Mutating a nanobody against the damage-inducible protein CinA

The surface that this nanobody covered on CinA, a damage-inducible protein from Gammaproteobacteria, was mostly helical. It combined the first helix of the chain, the loop leading into it, and a helix near the C-terminus. All structures and changes in binding described here came from computation, not experiment.

Target sequence: MPITSAMGAQVATLAALLQARRATLATAESCTGGWVAKALTDRPGSSAWFMGGIVCYSNQAKQDLLGVPAAMLAEHGAVSEPVVQVLAAEARRRLGASLAVSISGIAGPGGGSADKPVGLVWFGWDDVSGSSTESRVFEGGREAVREQSVRHALAGCIARAESMAQCADY

Starting nanobody: QVQLVEYGGGSVQAGGYLRLSCVASGSISSFNDMGWYRQAPGKERELVASIFRRGSTVYADSVKGRFTISRDNAKNTVYLQMNSLKPEDTAVYYCAAISSGDDAEAYWGQGTQVTVSS

Backbone model:
């Protein structure tokens, strides 16, 4: 992945931020299928700041690998604020990272409903200062929704890494 | 759409200094970050320095202590002060910006040549 692409430039600046803060990153990916982790690890030396990622594609994987309560999935569905909040928090805790990002969404072409259209993607971020979530409804086909999700996840990581105190090891 | 234009490239002897500017066609306070990259012949483009929305800065190890990035939001300009220049700093220097918001698009200038002779 070339550094001149949006993802390539994002990963270069994110790596520099994380390393300056002596901070680390973990991922929990559903609809992106590991694409965030792929983008991160395309950069040589990523083992210095990337702890790892979990592809939690099925509801069972979300429960077994990241501890999402079955009742939460039943009530809110996998593409929801409470689920991505748990995914990010548990990825951060289990992988021992300073920051984690989670992504769960409806990339299409099917799987949408009136309440949750195709293109709906929820994001979670978790760090020592707390958690935050966002949703977007992206346009385009399956690949376009997934690519936009990767770029948005990285943008959110950059913003949160910048806000971290340098040497956050008190 | 934002356009970025680099100024200030040129030739200097080792130990010299140059100041690069990158002027944006719109407000730079809306970018997530702006920075400088460089590409030497036969090498891949690499990050040199970035300045972020909240004012944080990062530098490549090879330039720490010699280069300083700064910005002037009123002039929509980002600067790179390059001191103690070495022949290894010879490259085309590119200004780049990454937009904030959903698209997170990258914008690039056309580049300016910096040549450091021994």
């Amino acid at each position: 992945m070339p550094i001149t692409s949006a993802m390539g430039a994002q990963v270069a600046t994110l790596a520099a931020l994380l390393q300056a803060r002596r901070a680390t990153l973990a991922t929990a990916e559903s609809c992106t299928g590991g694409w965030v982790a792929k983008a991160l690890t395309d950069r040589p030396g990523s083992s210095a700041w990337f702890m790892g990622g979990i592809v939690c594609y099925s509801n069972q994987a979300k429960q077994d690998l990241l501890g999402v309560p079955a009742a939460m999935l039943a009530e809110h569905g996998a593409v929801s604020e409470p689920v991505v909040q748990v995914l990010a928090a548990e990825a951060r805790r289990r992988l021992g990272a300073s920051l984690a990002v989670s992504i769960s969404g409806i990339a299409g072409p099917g799987g949408g409903s009136a309440d949750k259209p195709v293109g709906l993607v929820w994001f979670g971020w978790d760090d020592v200062s707390g958690s935050s979530t966002e949703s977007r409804v992206f346009e385009g086909g399956r690949e376009a929704v997934r690519e936009q999700s990767v770029r948005h996840a990285l943008a959110g990581c950059i913003a949160r890494a910048e806000s971290m105190a340098q040497c956050a090891d008190y | 759409q934002v356009q970025l234009v680099e100024y200030g490239g040129g030739s200097v002897q080792a130990g010299g200094y140059l100041r690069l500017s990158c002027v944006a066609s719109g407000s730079i306070s809306s970018f997530n970050d702006m920075g400088w990259y460089r590409q030497a012949p036969g090498k891949e483009r690499e990050l040199v320095a970035s300045i972020f929305r909240r004012g944080s800065t990062v530098y490549a190890d090879s330039v720490k202590g010699r280069f300083t990035i700064s910005r002037d939001n009123a002039k929509n300009t980002v600067y790179l002060q390059m001191n103690s220049l070495k022949p290894e700093d010879t490259a085309v220097y590119y200004c780049a910006a990454i937009s904030s918001g959903d698209d997170a698009e990258a914008y690039w200038g056309q580049g300016t040549q910096v040549t450091v002779s021994s």

Residues are numbered sequentially along each chain, without an antibody scheme. At the outset, the nanobody's framework lay against target Ile3, Thr4 and Thr13, its CDR2 loop spanned Leu17 and Glu162, and CDR3 reached Ala9, Gln10, Arg136 and Arg151. Each mutant was made from, and compared with, the best design so far, called the template.

The first mutant combined F52Y in CDR2 with D102N in CDR3 and was predicted to bind much more weakly. Phe52 had rested against target Thr13, Leu17, Ile158 and Glu162, while Asp102 formed a salt bridge with target Arg136. The mutant could not be placed reliably. A hydroxyl may be unwelcome in that largely nonpolar patch, but the two mutations could not be judged separately.

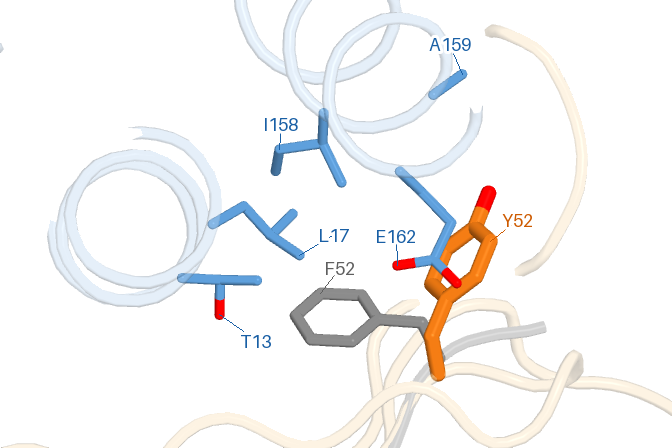
F52Y near target Thr13, Leu17, Ile158 and Glu162, with the old side chain gray, the new one orange and target residues blue. Only one of the repeated predictions is pictured each time, with dashes for its possible hydrogen bonds; the text follows the consensus of the predictions, so the two can differ.

With F52P and V58I, both in CDR2, predicted binding was far weaker. Val58 had touched target Ala16 and Leu17, next to the patch under Phe52, but the new contacts were unknown because the pose was uncertain. Proline could have distorted the backbone, or the larger isoleucine could have crowded the helix.

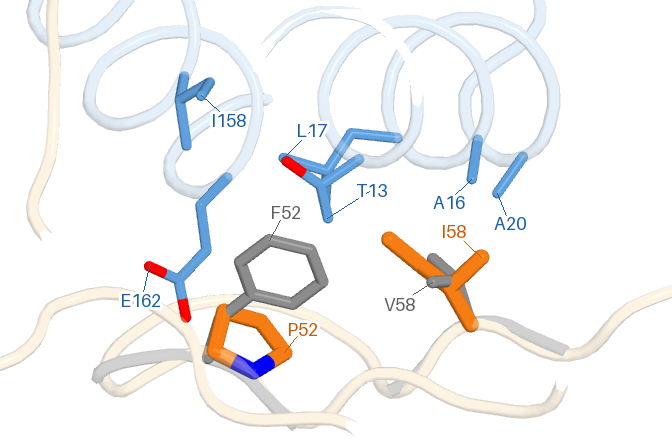
F52P and V58I, overlaid on the template's pose, near target Thr13, Ala16, Leu17 and Ile158.

The mutant carrying S50G in CDR2 and D102A in CDR3 was predicted to bind more tightly. Ser50 had only grazed target Thr13, and glycine made no lasting contact. Ala102 exchanged the Arg136 salt bridge for packing against target Phe138, while framework Leu47 gained contact with target Ala12. An exposed salt bridge competes with water, so a nonpolar contact may have been worth more. This mutant became the template.

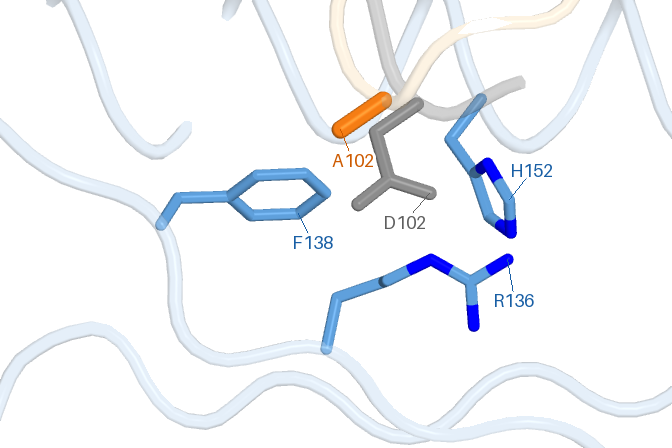
D102A beside target Arg136, Phe138 and His152.

D33N, in CDR1, gave tighter predicted binding. Asparagine leaned on target Thr13 just as aspartate had, so its own contacts did not explain the gain, although a neutral group may be cheaper to shield from water. Elsewhere, a backbone hydrogen bond with target Arg151 passed from nanobody Asp103 to Ala104, and Leu47 left target Ala12. The mutation was carried forward.

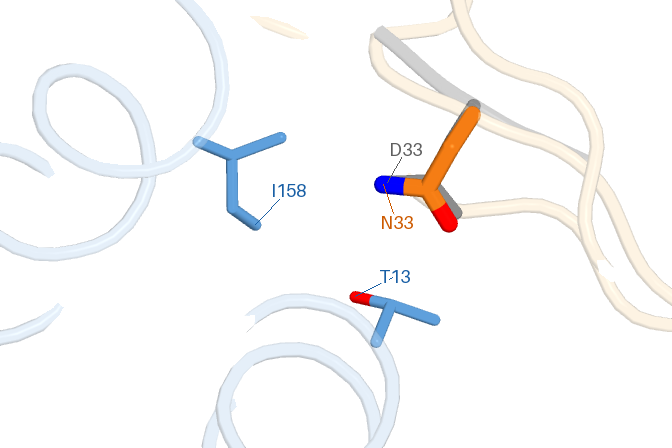
D33N beside target Thr13 and Ile158.

Pairing F52R with R54N in CDR2 produced a mutant predicted to bind far more weakly. Arg54 had hydrogen-bonded to target Glu162 through its backbone and to Ser163 through its side chain. No dependable pose emerged. Plausibly, a charge at position 52 suited Leu17 and Ile158 poorly, or asparagine lacked the reach of Arg54. The template stayed unchanged.

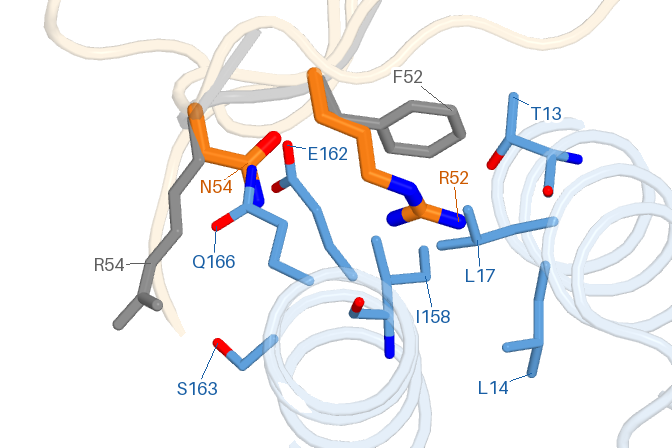
F52R and R54N, overlaid on the template's pose, near target Leu17, Ile158, Glu162 and Ser163.

I98L and A104V, both in CDR3, were together predicted to tighten binding. Leu98 covered target Ala9 and Gln10 as isoleucine had. Val104 gave up the backbone bond to target Arg151 but packed against Gln10, and neighboring Asp103 formed a salt bridge with Arg151. These gains apparently outweighed the loss of Asn33 and Leu47 packing against target Thr13, and of the Arg54 backbone bond to Glu162. Both mutations entered the template.

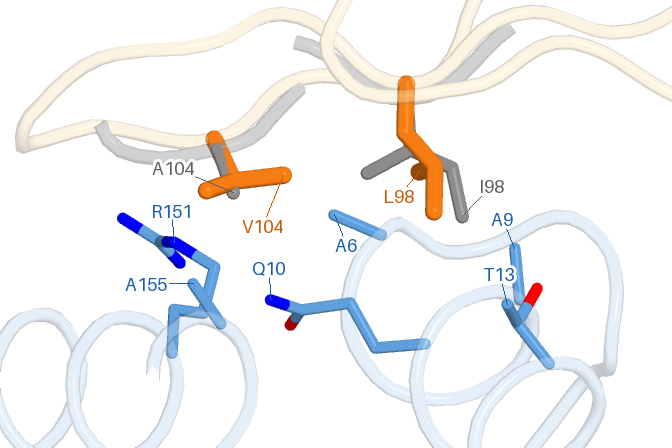
I98L and A104V near target Ala9, Gln10 and Arg151.

Weaker binding was predicted for the CDR2 pair R54H and G55K. In this template, Arg54 made a salt bridge with target Glu162 and a hydrogen bond with Ser163. Histidine, shorter and mostly neutral, still touched and hydrogen-bonded to Glu162 but lost both the bridge and Ser163. Like glycine before it, Lys55 found no regular partner, and a new contact between framework Arg45 and target Thr4 did not compensate.

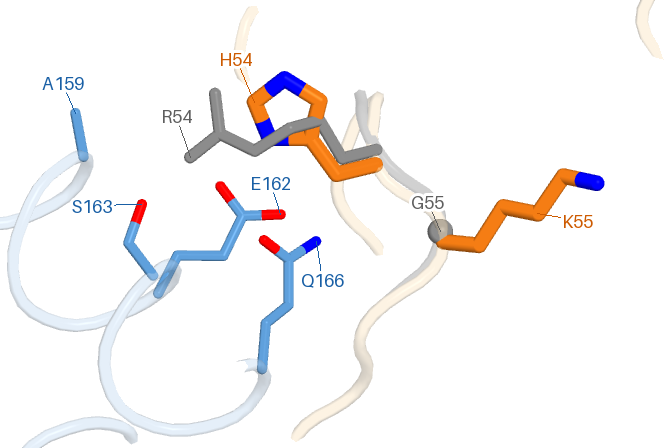
R54H and G55K near target Glu162, Ser163 and Gln166.

R54Y on its own was also predicted to bind more weakly. Tyrosine merely brushed target Glu162, replacing neither the salt bridge nor the bond to Ser163. Bulk alone evidently could not substitute for a flexible, positively charged hydrogen-bond donor, and Arg54 was retained.

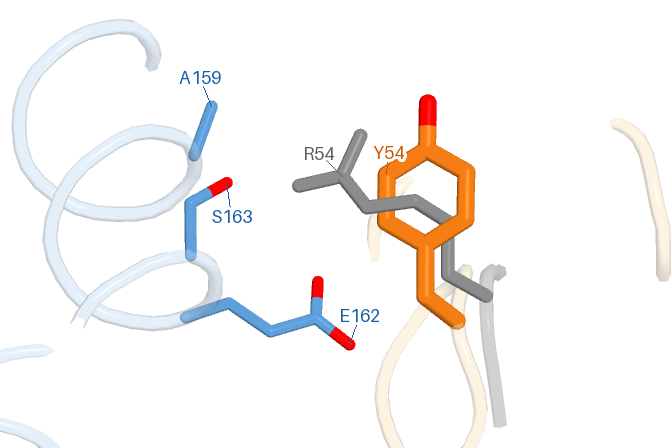
R54Y beside target Ala159, Glu162 and Ser163.

Combining N33S in CDR1 with F52V in CDR2 led to tighter predicted binding. Ser33, like the asparagine it replaced, hardly met target Thr13. Val52 kept contact with target Leu17 and Glu162 while giving up Thr13 and Ile158. Meanwhile, Arg54 regained its packing and backbone bond with Glu162, and Arg45 settled against target Thr4. Smaller side chains may have let CDR2 sit closer, though neither mutation could be credited alone. This became the new template.

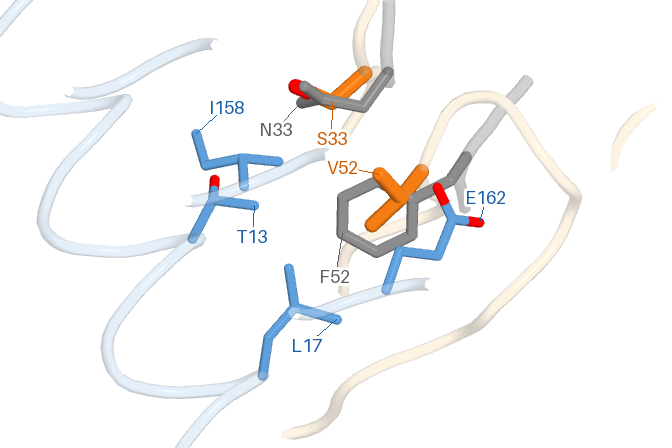
N33S and F52V near target Thr13, Leu17, Ile158 and Glu162.

The CDR3 mutant L98A with E105K was predicted to bind much more weakly. Leu98 had covered target Ala9 and Gln10, whereas Glu105 only skimmed Ala6. The mutant's position on the target was unresolved. Alanine probably offered too little nonpolar surface, and reversing a charge in the loop facing target Arg151 may also have hurt.

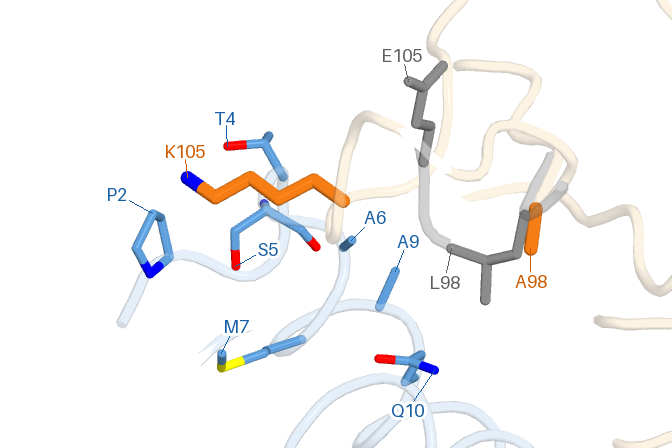
L98A and E105K, overlaid on the template's pose, near target Ala6, Ala9 and Gln10.

For L98Q with D103A, again in CDR3, the prediction was far weaker binding. Gln98 hydrogen-bonded to the backbone of target Ala6 in place of leucine's packing on Ala9 and Gln10. Ala103 lost the Arg151 salt bridge and scarcely reached target Gln148, and Val104 came away from Gln10. The new hydrogen bond seemed a poor exchange for these losses, so the template was kept.

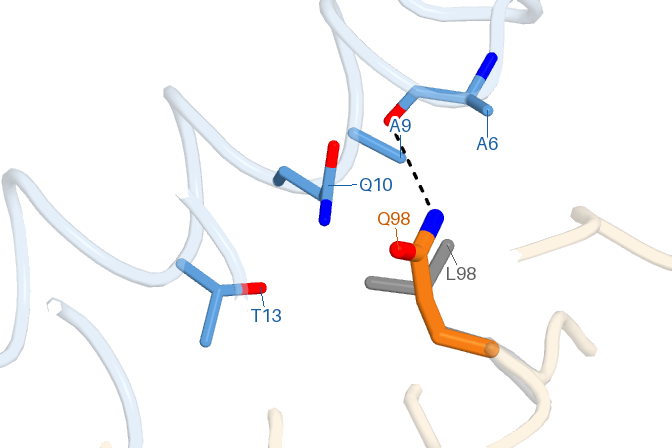
L98Q beside target Ala6, Ala9, Gln10 and Thr13.

V52D and R54D in CDR2 sharply weakened predicted binding. Both original residues had touched target Glu162, with Val52 also against Leu17 and Arg54 bonded to Ser163. No trustworthy pose was found, but the likely difficulty was that the new carboxylates would face an acidic residue, one of them beside a leucine as well.

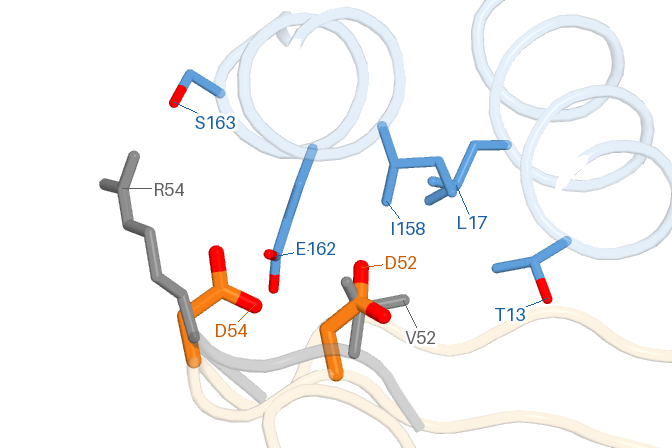
V52D and R54D, overlaid on the template's pose, near target Leu17, Glu162 and Ser163.

A mutant with R53W in CDR2 and D103Y in CDR3 was predicted to bind more weakly. Position 53 stayed at the fringe of target Glu162 with either side chain. Tyr103 traded the salt bridge for packing against target Gln148 and Arg151, while nanobody Glu105 took over the bridge and Val104 lost contact with Arg151. That rearrangement may have partly made up for the missing aspartate, but neither mutation was kept.

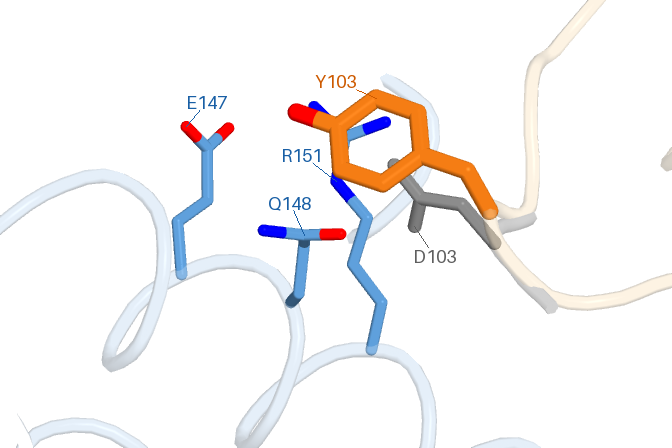
D103Y beside target Glu147, Gln148 and Arg151.

The single CDR2 mutation R54S was predicted to weaken binding greatly. Serine kept the backbone bond to target Glu162 and added a side-chain bond, but lost arginine's packing and its link to Ser163. The damage spread along the loop: Gly55 and Ser56 lost their backbone bonds to Glu162, and Ser56 let go of target Arg21. Arg54 therefore seemed to help hold its neighbors in place.

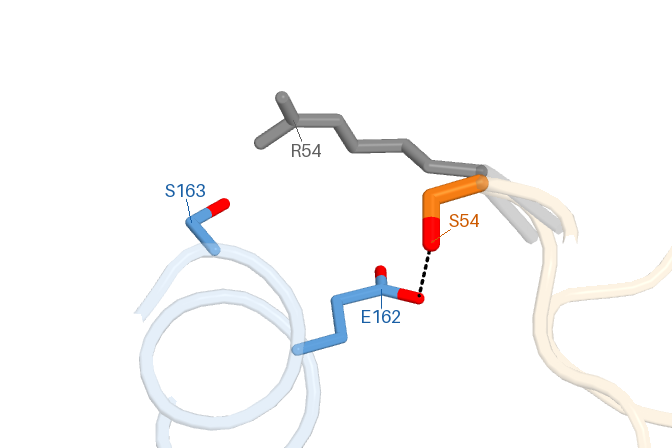
R54S beside target Glu162 and Ser163.

S56D, further along CDR2, was predicted to bind far more weakly. Ser56 had hydrogen-bonded to both target Arg21 and Glu162. Aspartate gained a salt bridge with Arg21 but lost the bonds to Glu162 and brought a like charge close to it. A hydroxyl can both donate and accept hydrogen bonds, which probably suited a site between opposite charges. Serine remained.

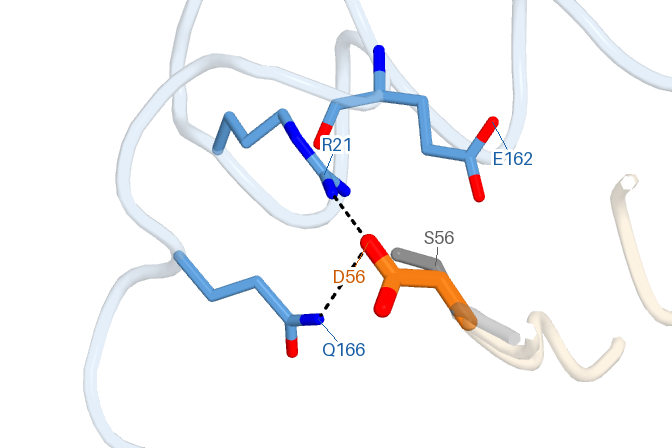
S56D beside target Arg21, Glu162 and Gln166.

Much weaker binding was predicted for V58Y in CDR2. Tyrosine preserved valine's packing against target Ala16 and Leu17, and also touched and hydrogen-bonded to Thr13. However, Val52 lost Leu17 and Ser56 lost target Arg21. The ring may have wedged the loop away from the helix, gaining contacts at its neighbors' expense.

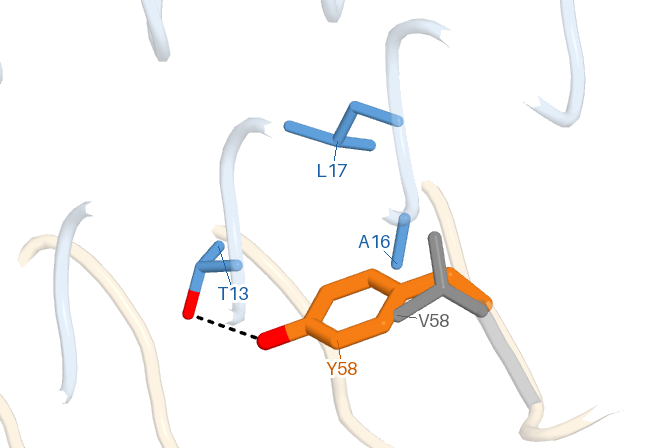
V58Y beside target Thr13, Ala16 and Leu17.

The best design overall was the template that emerged from N33S and F52V. It differed from the start by D33S, S50G, F52V, I98L, D102A and A104V, had a confidently modelled interface, and was predicted to bind far more tightly than the starting nanobody.

Final nanobody: QVQLVEYGGGSVQAGGYLRLSCVASGSISSFNSMGWYRQAPGKERELVAGIVRRGSTVYADSVKGRFTISRDNAKNTVYLQMNSLKPEDTAVYYCAALSSGADVEAYWGQGTQVTVSS

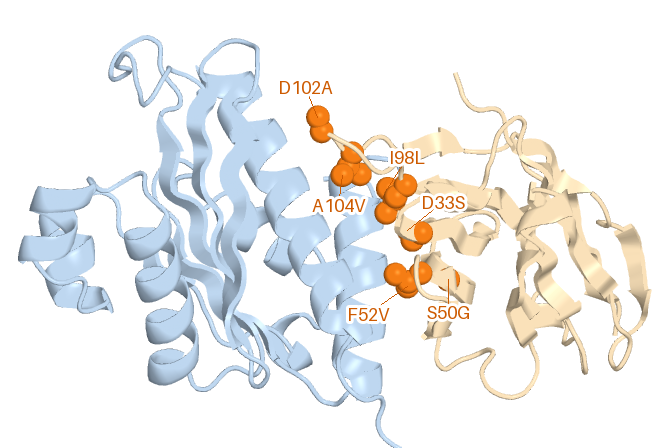
The final complex, with the target pale blue, the nanobody pale orange and the side chains that differ from the start as orange spheres.

The predictions favored a binder that gripped target Glu162, Ser163 and Arg21 with a long, positive arginine at position 54 and a small, neutral serine at 56, helped by backbone bonds from positions 54 to 56. Single mutations supported both choices, as they did valine over tyrosine at 58, against target Ala16 and Leu17. Paired mutations suggested a compact nonpolar residue at 52, leucine at 98 and valine at 104 over target Ala9 and Gln10, and aspartate at 103 facing Arg151. Small, uncharged residues suited positions 33, 50 and 102. Framework Tyr37, Arg45 and Trp108, never varied, covered target Ile3 and Thr4.

The predictions argued against placing negative charge beside target Glu162, replacing Arg54, adding a bulky ring at 58 or, less certainly, putting polar side chains at 52 and 98. A new hydrogen bond or salt bridge was no assurance of tighter predicted binding when it disturbed the contacts around it.